Designing a minibinder against an ESAT-6-like protein from Bacillales

Target sequence: MNSSHVRALARVFQTASDDIKTEEFKLKQSVQNHADEWKGKARDKFDSALEEAGVLFQRHSDNLYNISRELESAANEVDRVREEIERQRELERLARLKER

Starting binder: MEELRRAAIKLLKTSIRLVEVAREGGPPDKYLSKLVDDLREIAEFLKVISEDDDDEDESSEVIKKAEEILKEFEKQ

Every structure and binding outcome here comes from computation, and nothing has been measured.

1. Binder Ala7 grazes target Leu27 and Phe57, and binder Gly25 grazes target Met1. True or false: A7I with G25T strengthens predicted binding. False; it gets weaker, and the starting design remains the parent, the best design so far. The variant cannot be placed reliably on the target. Both new residues are bulkier and β-branched, so crowding is plausible, but neither can be blamed individually.

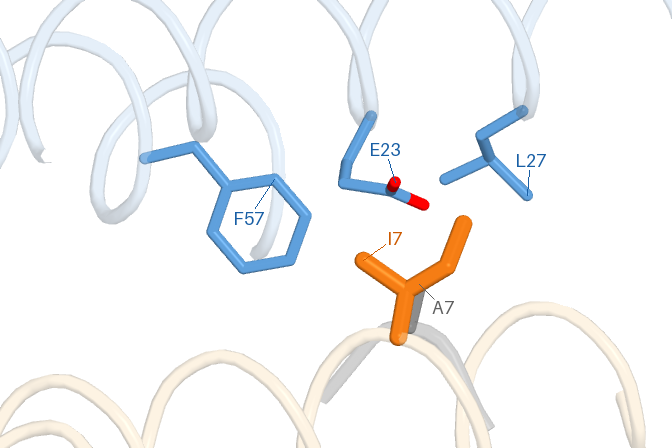
A7I near target Glu23, Leu27 and Phe57, with the old side chain gray, the new one orange and target residues blue. Dashes in these pictures mark polar contacts in a single prediction; the discussion ignores those that don't recur across predictions.

2. Binder Glu41, in helix 2, forms a salt bridge with target Arg59, while binder Lys71, in helix 3, has no lasting target contact. Would I regret ordering E41D with K71A? No, predicted binding improves, and this becomes the parent. Asp41 keeps the bridge and also rests against Arg59, and binder Leu11, Thr14 and Ser15 gain contacts with target Leu56, Ile20 and His60, respectively. The shorter acid may let the helices sit closer, though Ala71 could contribute indirectly.

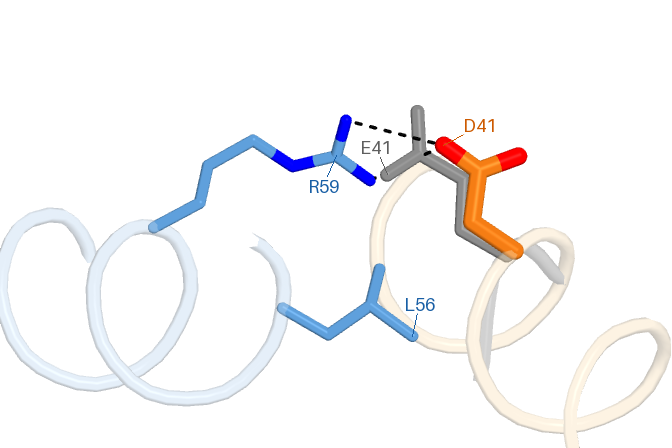
E41D with target Leu56 and Arg59.

3. Binder Phe45 covers target Ala49, Glu52, Ala53 and Leu56, and the binder's loop residue Asp52 pairs with target Lys45. Where does F45L with D52E land relative to the parent? Below it in predicted binding. Leu45 reaches only Ala53 and Leu56, and the new binder Glu52 loses the salt bridge. Reduced coverage, the lost charge pair or both could be responsible.

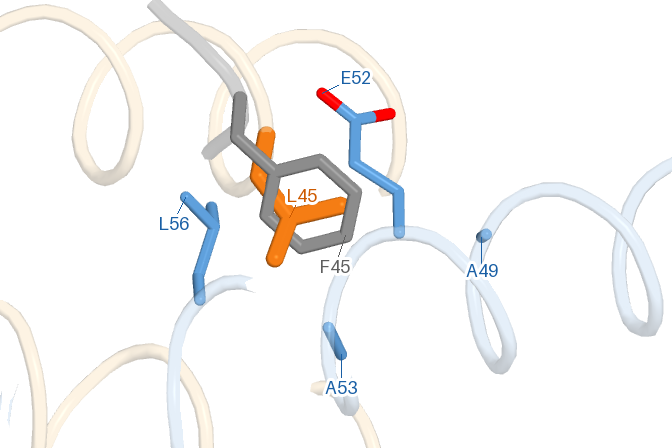
F45L with target Ala49, Glu52, Ala53 and Leu56.

4. Binder Leu4 nestles against target Leu27, Phe46 and Ala49, and binder Ile49 brushes that same alanine. Does L4Q with I49K make the binder stickier? No, it is predicted to be far less sticky, and no dependable complex emerges. Polar groups probably suit this greasy patch poorly, though the pair does not separate the two substitutions.

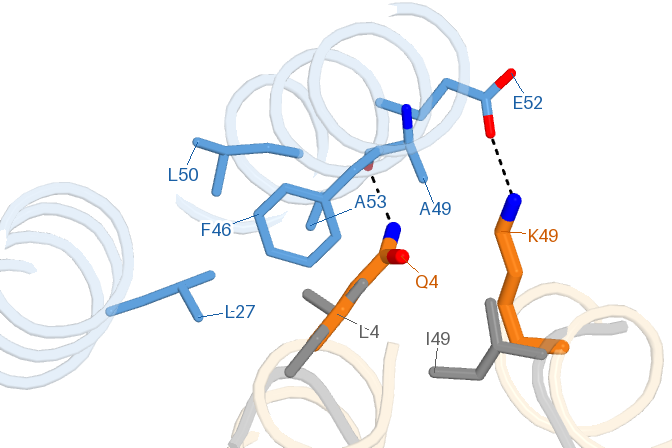
L4Q and I49K with target Leu27, Phe46, Ala49, Leu50, Glu52 and Ala53.

5. Binder Ser15, in helix 1, lies against target His60. True or false: S15L strengthens predicted binding. False; it gets much weaker, and the binding arrangement becomes uncertain. Leucine likely needs more room than there is beside His60, which binder Leu11, Asp38 and Ile42 also touch.

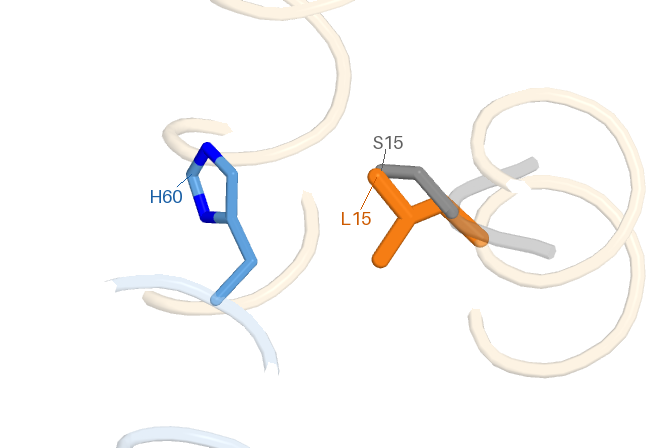
S15L beside target His60.

6. Binder Met1, just ahead of helix 1, leans on target Phe46. Is M1H an order I'd regret? Probably; predicted binding gets worse. His1 only skims target Trp38 and Phe46, and although binder Ala7 gains contact with target Leu27, binder Asp41 sits less closely against target Arg59. Flexible, nonpolar methionine seems to fit the aromatic surface better than a polar ring does.

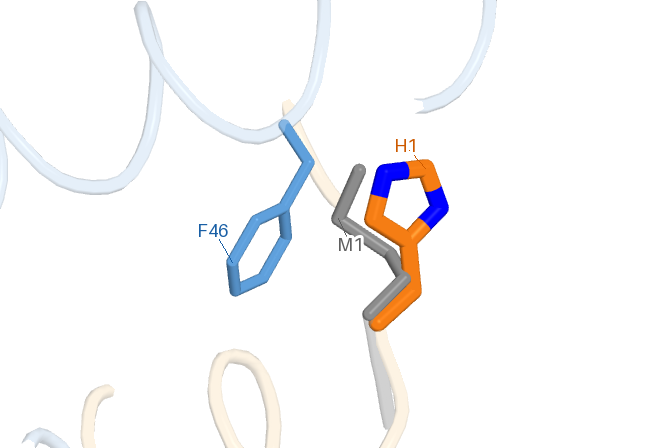
M1H beside target Phe46.

7. Binder Leu4 touches target Leu27, Phe46 and Ala49, while binder Leu11 sits among target Ile20, Leu56, Phe57 and His60. Where does L4A with L11F fall against the parent? Far below it in predicted binding, with no trustworthy placement. Alanine may leave a gap and phenylalanine may overfill its site, and either could account for the drop.

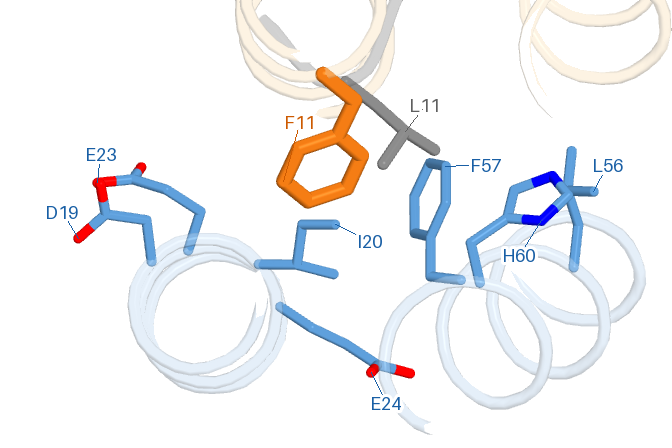
L11F with target Asp19, Ile20, Glu23, Glu24, Leu56, Phe57 and His60.

8. Binder Met1 contacts target Phe46, and binder Asp38 makes a salt bridge to target Arg59 and hydrogen bonds to target His60 and Asn63. Is the binder stickier with M1Q and D38K? No, it is expected to be far less sticky, and the model finds no convincing way to seat it. Lysine would put a positive charge beside Arg59 and remove the hydrogen-bond acceptors. That is a likely cause, though losing Met1 may also hurt, as in variant 6.

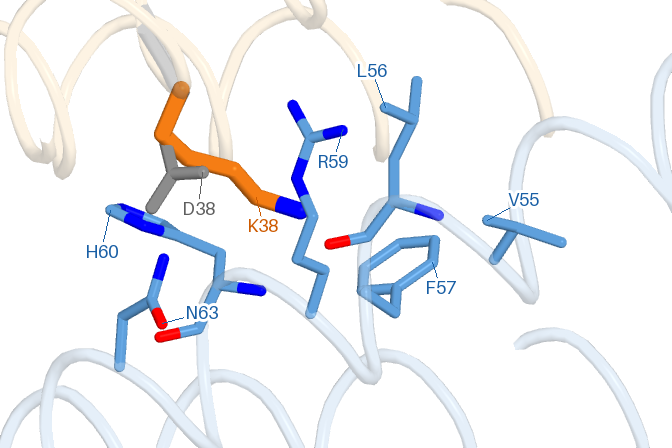
D38K, overlaid on the parent's pose, with target Val55, Leu56, Phe57, Arg59, His60 and Asn63.

9. Binder Leu18 meets target Phe13, Ala16 and Leu64, while Gly25, at the end of binder helix 1, has no consistent partner. True or false: L18Q with G25N strengthens predicted binding. True, and this is the new parent. Gln18 keeps the same neighbors, presumably through its methylene groups, and Asn25 reaches target Leu9. Binder Ala7 gains target Leu27, while binder Asp41 loses its close fit against target Arg59. The added contacts may help, but the credit cannot be divided between the substitutions.

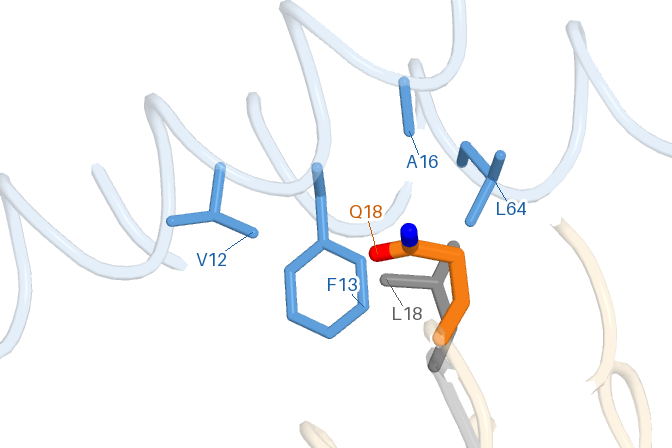
L18Q with target Val12, Phe13, Ala16 and Leu64.

10. Binder Tyr31, in helix 2, rests on target Ile67 and Glu70 and hydrogen-bonds to the latter. Would I regret ordering Y31H? Not really; predicted binding is about the same, and the parent keeps Tyr31. Histidine preserves these interactions, suggesting that either ring with a hydrogen-bond donor will serve.

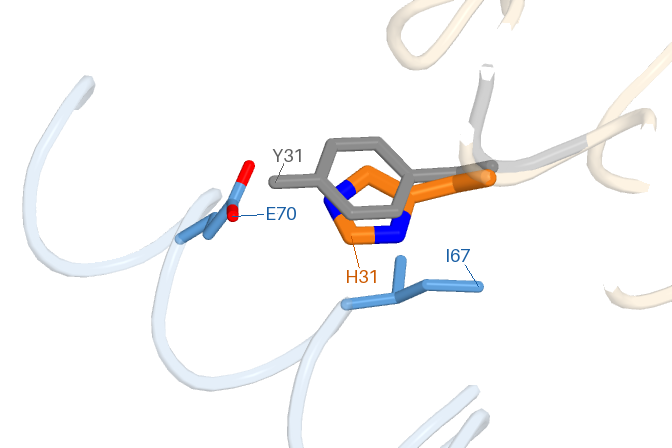
Y31H with target Ile67 and Glu70.

11. Binder Glu3 hydrogen-bonds to target Ser30, and binder Leu11 contacts target Ile20, Leu56, Phe57 and His60. Where does E3R with L11N land? Far below the parent in predicted binding. Arg3 keeps the hydrogen bond, but Asn11 loses Leu56 and His60, and binder Ala7 and Ile42 lose target Leu27 and Leu56, respectively. A polar amide in a largely hydrophobic site is the likelier culprit, although the charge reversal is not tested separately.

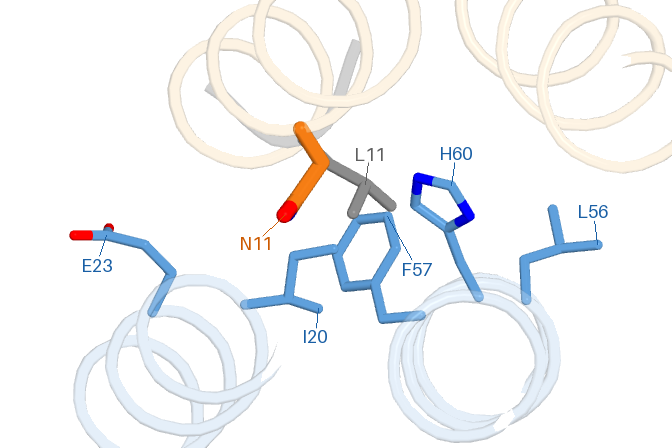
L11N with target Ile20, Glu23, Leu56, Phe57 and His60.

12. Binder Ala8, in helix 1, makes no regular contact with the target. Does A8V make the binder stickier? No, it is predicted to be about equally sticky, so Ala8 stays. Valine just reaches target Ala53 and Phe57, probably burying too little surface to matter.

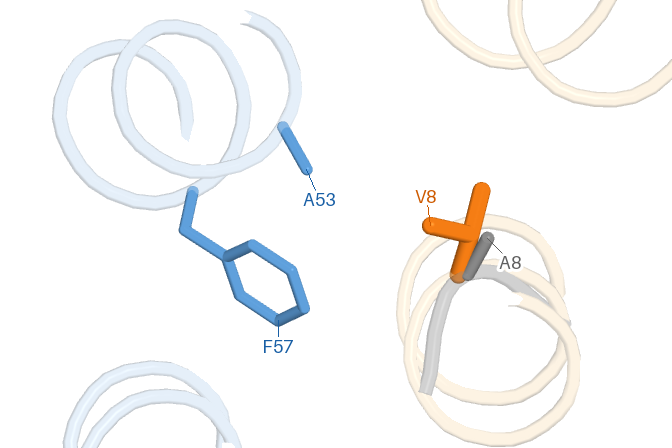
A8V with target Ala53 and Phe57.

13. Binder Asn25 sits against target Leu9. True or false: N25F strengthens predicted binding. False; it is essentially unchanged, and the parent stands. Phe25 only brushes target Met1 and Leu9, suggesting that this edge of the interface offers the ring no snug pocket.

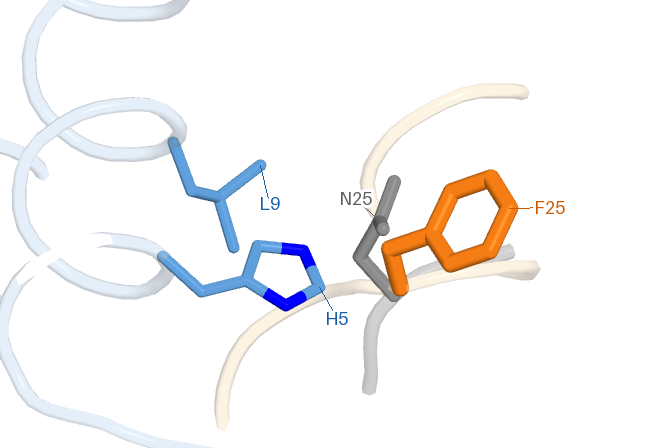
N25F with target His5 and Leu9.

14. Binder Ile49, in helix 2, lightly touches target Ala49. Is I49R something I'd regret ordering? Not really; predicted binding holds level, and Ile49 stays. Arginine lies against Ala49 and forms a salt bridge with target Glu52, but an exposed charge pair may gain little in competition with water. Tolerance of a positive charge here points toward L4Q as the larger problem in variant 4.

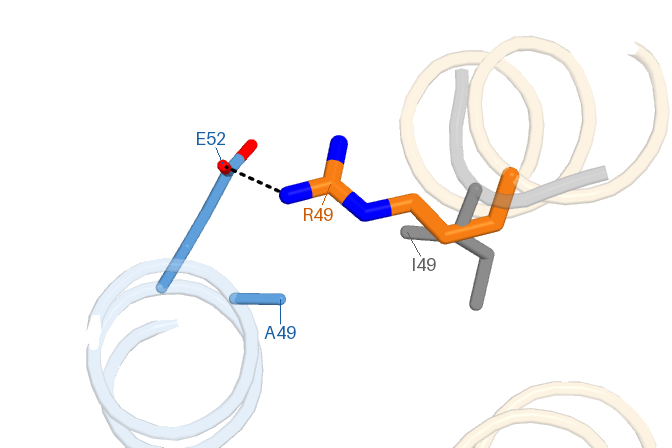
I49R with target Ala49 and Glu52.

15. Pro27, in the loop between binder helices 1 and 2, has no stable target contact in the parent. Where does P27M land? Above the parent in predicted binding, so it is carried forward. Met27 extends to target Leu9, Phe13 and Leu71. Its long, flexible side chain probably buries hydrophobic surface that the compact proline leaves open.

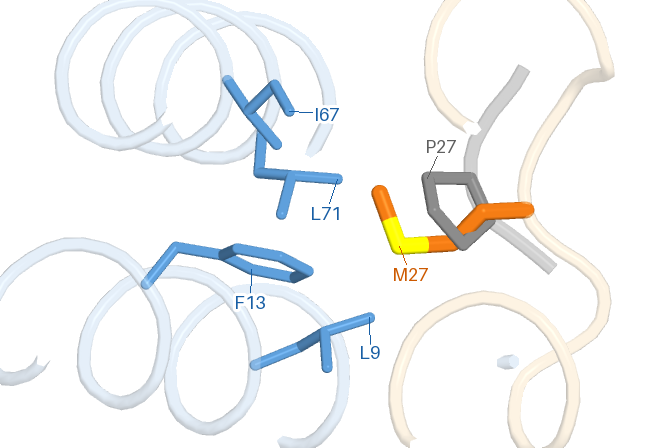
P27M with target Leu9, Phe13, Ile67 and Leu71.

16. Binder Asn25 now hydrogen-bonds to target His5 as well as touching target Leu9, and binder Lys34 grazes target Asn63. Does N25W with K34L make the binder stickier? No, predicted binding is about equal, and the parent is kept. Trp25 spreads over target Met1, His5 and Leu9 but gives up the hydrogen bond, Leu34 settles against Asn63, and binder Leu4 gains target Leu27. The extra packing may simply offset the lost polar interaction.

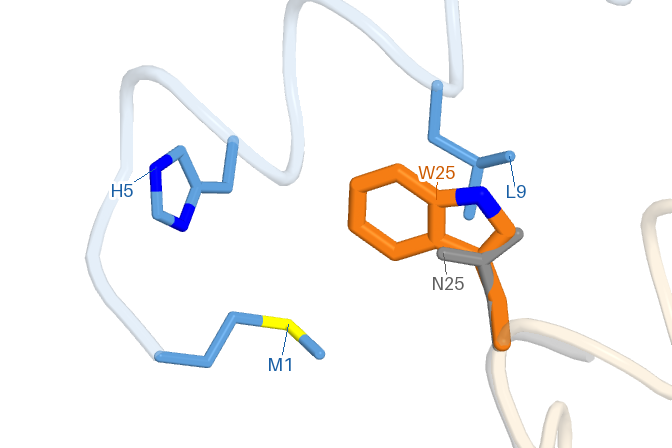
N25W with target Met1, His5 and Leu9.

The best design overall is variant 15, which carries L18Q, G25N, P27M, E41D and K71A. Its modelled interface is confident, and it is predicted to bind far better than the starting design.

Final binder: MEELRRAAIKLLKTSIRQVEVARENGMPDKYLSKLVDDLRDIAEFLKVISEDDDDEDESSEVIKKAEEILAEFEKQ

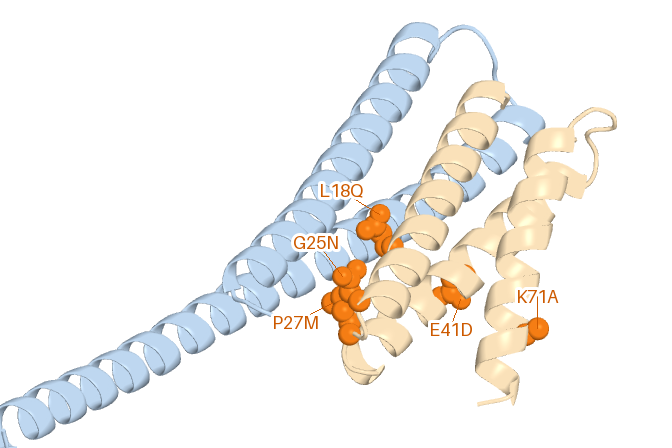
The final complex, with the target pale blue, the binder pale orange and side chains that differ from the start as orange spheres.

The predictions favor a binder that lays two helices along the target's hydrophobic stripe, with side chains sized to fit. On the binder, that means Met1 and Leu4 at target Phe46, Leu11 among target Ile20, Leu56, Phe57 and His60, and Ile42 and Phe45 around target Leu56. Methionine at binder position 27 extends this coverage to target Leu9, Phe13 and Leu71. Small residues suit binder position 15 and probably 7, while glutamine can serve at 18.

The favored polar contacts are binder Asp38 and Asp41 facing target Arg59, with Asp38 also bonding to target His60 and Asn63, and a hydrogen-bonding ring at binder position 31 facing target Glu70. Binder Lys10 and Lys30 form salt bridges with target Glu23 and Glu70, respectively, though neither is varied here.

The predictions argue against bulk at binder position 15 and histidine at 1. With less certainty, because the substitutions come in pairs, they also argue against replacing Leu4, Leu11 or Phe45, or placing a positive charge at 38. The larger side chains tried at binder positions 8, 34 and 49, and aromatic rings at 25, bring no predicted gain.